Designing a minibinder against a bacterial DUF2239 protein

A site that mixes hydrocarbon with charge poses a double problem: a partner must cover the nonpolar groups without stranding the charged ones away from water. The helices of this bacterial DUF2239 domain-containing protein presented such a surface to an 87-residue minibinder.

Target sequence: METASTYTAFEGNRLLLRGPLSEVVMQIKKRLGKAENSTILIFSDATGKTIDFNFRGNERDVLKRLETYVSDEAPKVSYGPGRPKLGVVSREVSLLPRHWEWLAAQSGGASATLRTLVEDARKKSSNTGHVKQAQERTYKFMSAMAGDLEGYEEALRALYKREKKTFLAHIRNWPSDVKDHSMELSEPAFDNDRS

Starting binder: MIELTFEQMKELFEILEELGITPDFVLVFKKDGKRYLSVIVNGEEFVVNVTGLSKEQKLELFEYASRLFPGFGERDRKLLFKKDNEQ

Structure prediction before any mutation:
């Protein structure tokens, strides 16, 4: 199921509906009638961020706004920090001897350990953008909907450490729709390499 | 989880900054009455106990976290600088 093109609406802790932006917006408009939207949050399933849609006017006005809104759909975000160029470049680092001792406690010595850690992180980031996307969309959703719930920080830590059992254990008692959506958004972050 | 001293966490931040590496996530969390700053890099979590650190030490950590992880949020900043009682 493609989440890049779907949106999910919540009222309080209850999932109202999910679907293409136009369907979600129009169903919300029908629910609101002339009332102002003060309680319904609409999330992008691709990014986990809320969208701020203008429901003013009648259904025709809303439909017209939908025709222009689609152009703001964000492309898939690839987080590529400033990667070093190919080849090895040496730079001076102002570190205390304790810094190197910490690194040296790892197998292979300090510099080799750091280079390996960095190269593995860079390689994984480049080759697993969907893991990072899943982590970020889940974080954004949870920060909006679960920030006051017990286990929030522990769940975030588990999410970014890719520890599925720990993550699920900490969200187990969250409101069902919030829990289930968090699980769905996070799923690619926990894929193992062997599938 | 690897617990670091204040100086070791500064060292980690300095190494990440020198290499141009953005942490996967940075947050503040509470456990057993203590507060920790957490830095997650490639799935590995490094933490420092910030309970009882001086304001200067917290400012140093805040500056590193904010510089290296632009998403370091207001919730985390408030927890980092919160007074060491439970208030």
């Amino acid at each position: 199921m493609e989440t890049a093109s779907t949106y999910t609406a919540f009222e309080g802790n209850r999932l109202l509906l999910r679907g293409p932006l136009s369907e979600v917006v129009m169903q919300i408009k029908k629910r609101l009638g002339k009332a102002e939207n003060s309680t319904i949050l609409i999330f992008s399933d691709a990014t986990g961020k809320t969208i701020d849609f203008n429901f003013r006017g009648n259904e025709r006005d809303v439909l017209k706004r939908l025709e222009t809104y689609v152009s703001d759909e964000a492309p898939k975000v690839s987080y590529g920090p400033g990667r070093p160029k190919l080849g090895v470049v040496s730079r001076e680092v102002s570190l205390l001897p304790r810094h190197w001792e910490w690194l040296a406690a790892q197998s292979g010595g300090a510099s080799a350990t750091l280079r390996t850690l960095v190269e593995d992180a860079r390689k994984k980031s480049s080759n697993t953008g969907h893991v990072k996307q899943a982590q970020e969309r889940t974080y954004k959703f949870m920060s909006a909907m679960a920030g006051d719930l017990e286990g929030y920080e522990e769940a975030l830590r588990a999410l970014y450490k890719r520890e599925k059992k720990t993550f699920l254990a900490h969200i187990r008692n969250w409101p069902s729709d919030v829990k289930d959506h968090s699980m769905e958004l996070s799923e690619p972050a926990f894929d193992n390499d062997r599938s | 989880m690897i617990e670091l001293t204040f100086e070791q966490m500064k060292e980690l931040f300095e190494i990440l900054e020198e290499l141009g590496i953005t942490p996967d996530f940075v947050l503040v969390f509470k456990k057993d009455g203590k507060r920790y700053l957490s830095v997650i890099v490639n799935g590995e979590e490094f933490v420092v106990n910030v309970t009882g650190l001086s304001k200067e030490q917290k400012l140093e950590l805040f500056e590193y976290a904010s510089r290296l992880f632009p998403g370091f949020g207001e919730r985390d900043r408030k927890l980092l600088f919160k007074k060491d009682n439970e208030q």

Initially, the binder's strands faced the target's Tyr139, Glu153, Leu156, Arg157, Tyr160 and Lys161. Its first helix met the target's Leu95 and Val118, and its third reached Gly147, Tyr152 and Glu153. Each step made replacements in the best design so far. All structures and changes in binding described here were computed, and none was seen in an experiment.

1. Leu27Gln, Glu45Asp and Gly71Pro were predicted to impair binding severely. On the binder's strands, Leu27 had rested against the target's Glu153 and Arg157, and Glu45 had formed salt bridges with Arg157 and Lys161. Loop residue Gly71 had grazed the target's Tyr139. The variant could not be placed reliably, so added polarity, a shorter acid and a stiffer loop all remained possible causes.

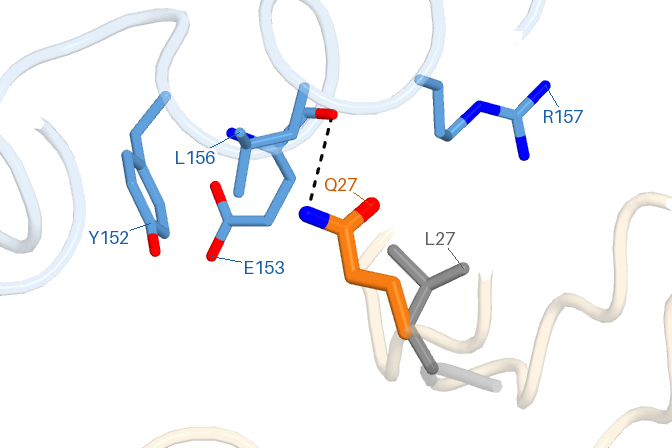
Leu27Gln, with the old side chain in gray, the new one in orange, and the target's Tyr152, Glu153, Leu156 and Arg157 in blue. Throughout, dashed lines are the polar contacts of just the one model drawn; the text goes by what most predictions agree on, which may be fewer bonds.

2. With Glu11Leu and Ile40Tyr, the design was far less likely to bind, by the model. Glu11, in the first helix, had only brushed the target's Leu95 and Leu96, whereas Ile40, in the second strand, had packed against Tyr160 and Lys161. No dependable complex emerged. Tyrosine may have been too bulky there, but its effect was not isolated.

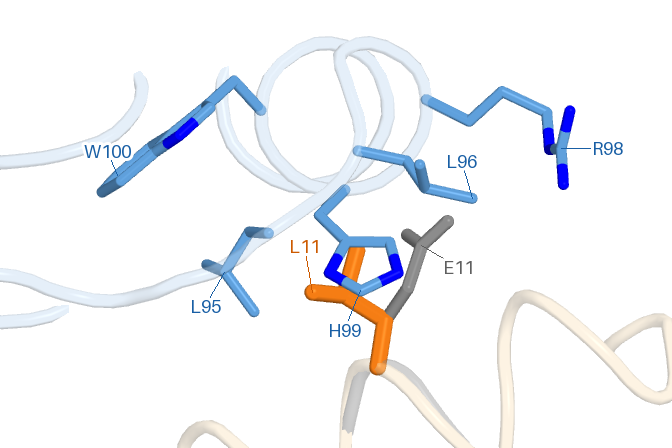
Glu11Leu, overlaid on the earlier design's pose, near the target's Leu95, Leu96 and His99.

3. The pair Glu18Asp and Arg75Asn was predicted to impair binding. From the third helix, Arg75 had hydrogen-bonded to the backbone of the target's Gly147, lain against Tyr152 and paired with Glu153. The short, neutral asparagine kept none of this, which probably mattered more than the first helix losing Glu18's faint contact with the target's Arg91. The binder also shifted.

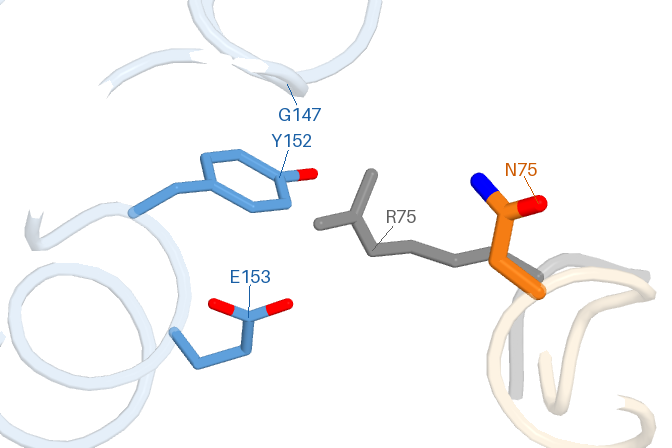
Arg75Asn beside the target's Gly147, Tyr152 and Glu153.

4. Phe29Trp with Glu45Gln made binding much less likely, by the model. Phe29, in the first strand, had covered the target's Glu153 and Arg157. A larger ring may have fitted poorly, and glutamine lacked the charge that Glu45 had offered the target's Arg157 and Lys161. The bound arrangement was too uncertain to distinguish these explanations.

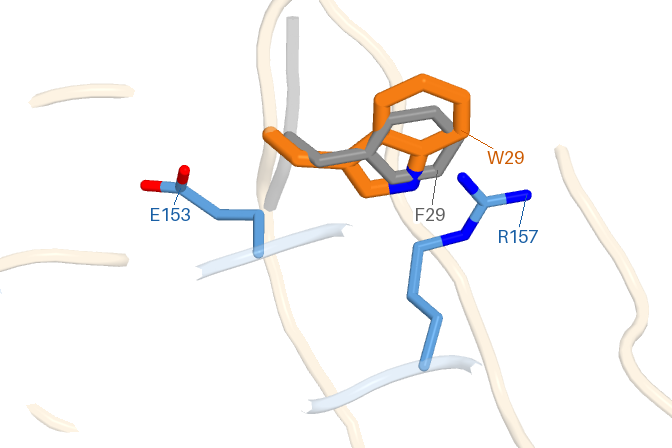
Phe29Trp, overlaid on the earlier design's pose, with the target's Glu153 and Arg157.

5. Asn42Asp and Leu68Gln were predicted to leave binding about the same. Loop position 42 lost its packing against the target's Ala121, while position 68, in the second helix, made no lasting contact in either form. The binder moved, and its Asp24 gained a salt bridge with the target's Lys132, perhaps offsetting the loss. The starting design remained the best so far.

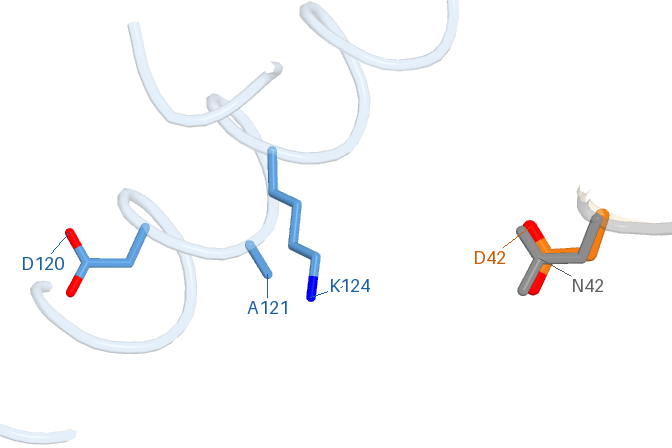
Asn42Asp near the target's Asp120, Ala121 and Lys124.

6. Phe29Asp together with Asn42Tyr was predicted to impair binding greatly, and gave no credible complex. Aspartate removed a ring that had lain on the target's Glu153 and Arg157, and may also have repelled that glutamate. Tyrosine added bulk to the loop near the target's Ala121, so either replacement could have contributed.

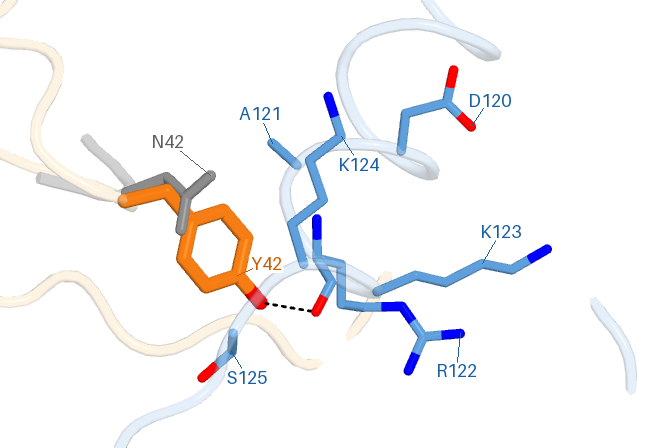
Asn42Tyr with the target's Asp120, Ala121, Arg122 and Lys124.

7. The pair Gly71Asp and Leu79Met was predicted to improve binding. Where glycine had scarcely reached the target's Tyr139, Asp71 packed against the ring and formed a salt bridge with Lys140. Met79, in the third helix, gained only a light touch on the target's Glu153 as the binder shifted. The new charge pair seemed the likelier cause, though it was not tested alone. Both replacements were carried forward.

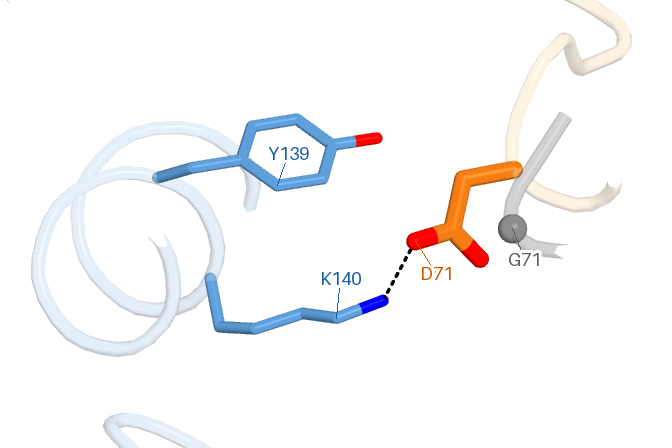
Gly71Asp beside the target's Tyr139 and Lys140.

8. After Asn42Asp and Asp71Lys, the design was about as likely to bind as before, by the model. Binder position 42, which by then lay against the target's Asp120, traded that contact for a salt bridge with Lys124. In the shifted complex, Lys71 left the target's Tyr139 and Lys140 to pair with Glu136. Either charge could apparently find a partner from position 71. Neither replacement was kept.

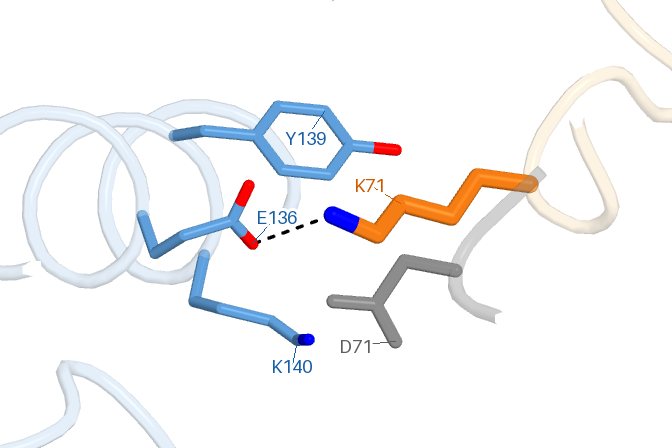
Asp71Lys with the target's Glu136, Tyr139 and Lys140.

9. Ile2Glu, Ile21Val and Phe25Met made binding more likely, by the model. In the binder's loops, Glu2 skimmed the target's Gln106, and Val21 lost a marginal contact with Ala121. Met25, in the first strand, kept the target's Tyr139 and Tyr160 but ceded Leu156 to the binder's Leu27, which left Glu153. The binder's Asp24 gained packing on Tyr160 and its Arg75 a salt bridge with Asp148, while its Ile40 lost Lys161. Flexible methionine may have let the sheet settle differently. All three replacements were retained.

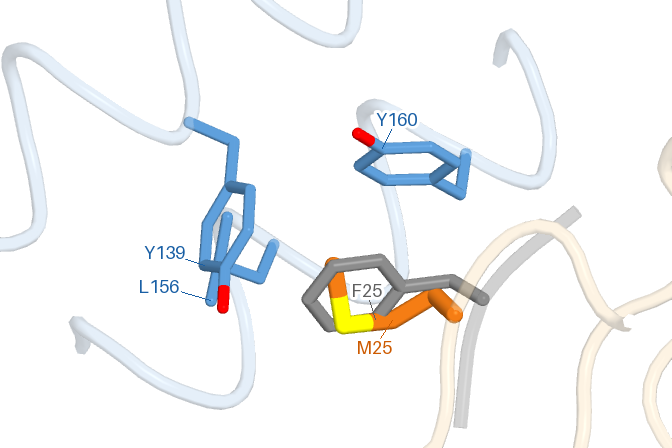
Phe25Met among the target's Tyr139, Leu156 and Tyr160.

10. Leu27Arg and Glu45His were predicted to impair binding sharply. Leu27 had nestled against the target's Leu156 and Arg157, and Glu45 had paired with Arg157 and Lys161. Adding a positive charge while removing a negative one plausibly set the binder against this basic patch, although no trustworthy structure was available to show it.

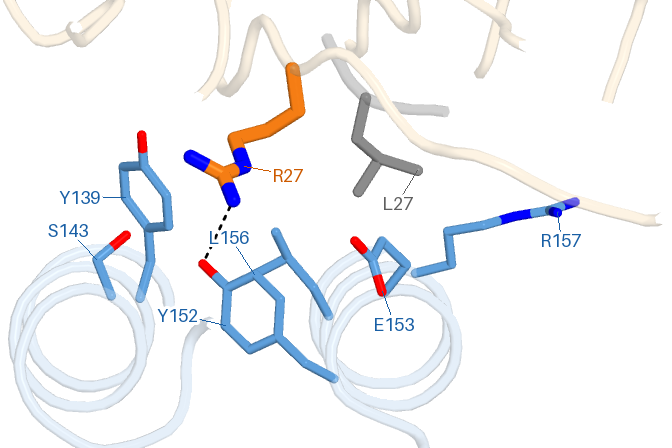
Leu27Arg near the target's Tyr152, Glu153, Leu156 and Arg157.

11. The design carrying Glu2Gln, Phe29Thr and Asp71Phe was much less likely to bind, by the model, and found no convincing placement. Glu2 had hardly met the target's Gln106, so the other replacements were likelier causes. Threonine offered less surface to the target's Glu153 and Arg157, and phenylalanine could not preserve the salt bridge to its Lys140.

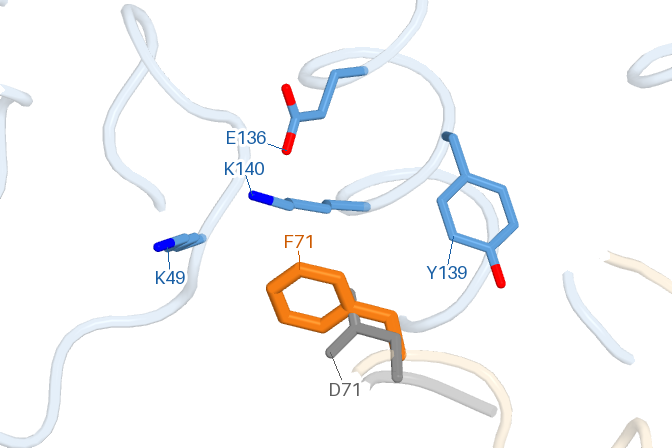
Asp71Phe with the target's Lys49, Glu136, Tyr139 and Lys140.

12. Glu18Ile and Asp24Tyr were predicted to impair binding strongly. Ile18 turned a glancing contact with the target's Leu95 into packing. Tyr24, in the first strand, lay against the target's Lys124 and Tyr160 but gave up aspartate's salt bridge with Lys132. The binder's Arg75 also lost its link to the target's Asp148. Added packing apparently could not repay the missing charge pairs.

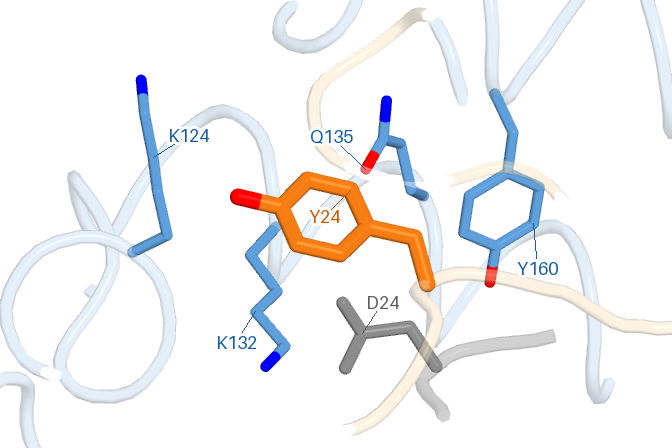
Asp24Tyr among the target's Lys124, Lys132, Gln135 and Tyr160.

13. Glu44Leu with Lys83Asp was predicted to improve binding. In the third strand, Glu44 had made no persistent contact, but Leu44 packed against the target's Leu117, and the binder's Phe46 joined it as the complex shifted. Position 83, in the third helix, stayed out of contact. The gain therefore probably came from covering nonpolar surface, although the replacements were not separated. Both were carried forward.

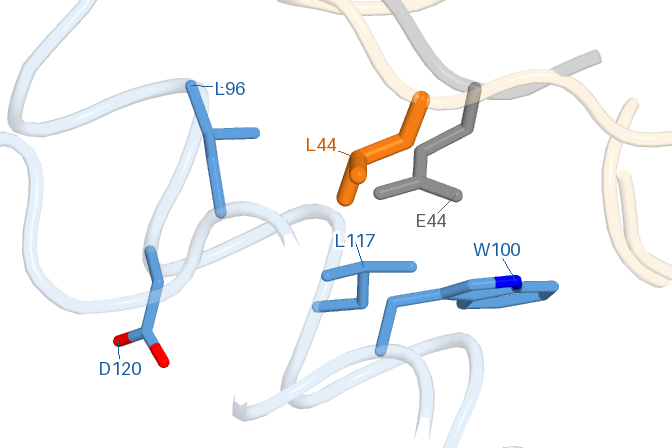
Glu44Leu near the target's Leu96, Trp100, Leu117 and Asp120.

14. Ile15Lys, Phe29Ile and Phe46Tyr left the design far less likely to bind, by the model. First-helix position 15 lost the target's Leu114 and Arg115, position 46 lost Leu114 and Leu117, and Ile29 kept only Arg157. The binder moved: its Leu27 regained the target's Glu153, but its Asn42 and Leu44 parted from Ala121 and Leu117. A charge and a hydroxyl probably suited the leucine patch poorly.

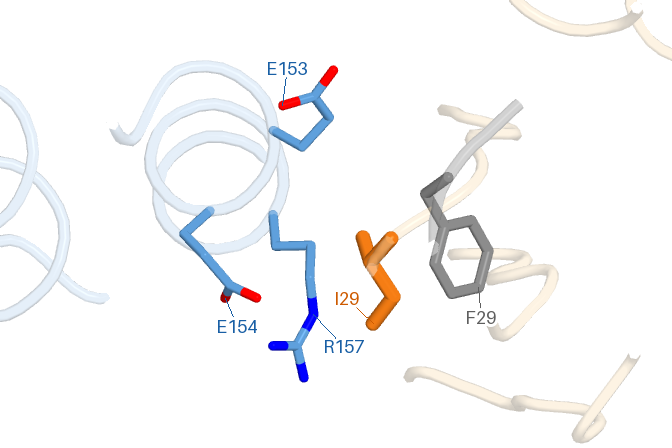
Phe29Ile beside the target's Glu153, Glu154 and Arg157.

15. Leu4Met and Glu11Tyr were predicted to impair binding. Loop position 4 lost a slight contact with the target's Leu114. Glu11 had hydrogen-bonded to the target's Ser111, whereas Tyr11 bonded to Arg98 and packed against it, His99 and Trp102. In the shifted binder, Leu16 took Leu44's place on the target's Leu117, and Asn42 lost the target's Ala121. The tyrosine's new contacts may have drawn the binder out of a better fit.

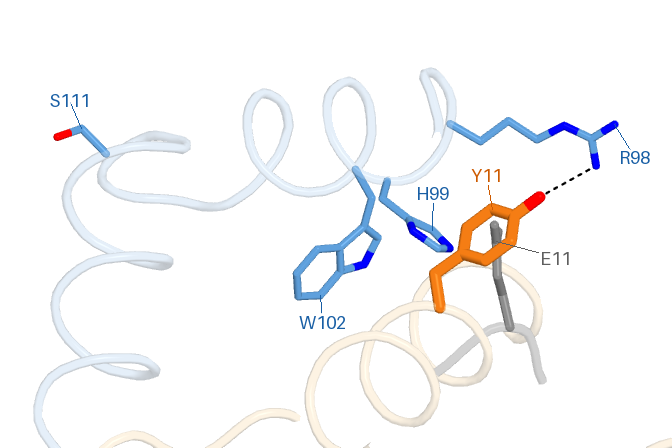
Glu11Tyr with the target's Arg98, His99, Trp102 and Ser111.

The best design overall came from step 13 and carried Ile2Glu, Ile21Val, Phe25Met, Glu44Leu, Gly71Asp, Leu79Met and Lys83Asp. By the model, it was far more likely to bind than the starting design, and its interface was predicted with confidence.

Final binder: MEELTFEQMKELFEILEELGVTPDMVLVFKKDGKRYLSVIVNGLEFVVNVTGLSKEQKLELFEYASRLFPDFGERDRKMLFKDDNEQ

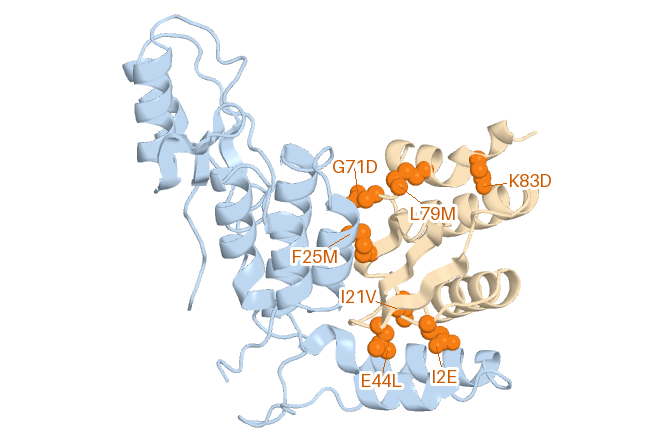
The whole final complex, with the target in pale blue, the binder in pale orange, and side chains that differ from the start as orange spheres.

The predictions favored a nonpolar strand face bordered by matching charges. The binder's Met25, Leu27, Phe29 and Ile40 covered the target surface around Tyr139, Leu156, Arg157 and Tyr160. Hydrophobic side chains at binder positions 15, 16, 19, 44 and 46 covered a second patch, the target's Leu114, Leu117 and Val118.

Around these patches, the model preferred binder acids facing target bases: Glu18 with Arg115, Asp24 with Lys132, Glu45 with Arg157 and Lys161, and Asp71 with Lys140, although a variant with lysine at 71 fared similarly. The binder's long, positive Arg75 reached the target's Asp148 and Glu153, and its Glu11 hydrogen-bonded to Ser111.

The predictions disfavored designs that put polar groups at binder positions 15, 27 or 46, replaced Phe29, enlarged Ile40, or disturbed the charge pairs at 24, 45 and 75. Because replacements always came in groups, these patterns were firmer than the verdict on any single residue.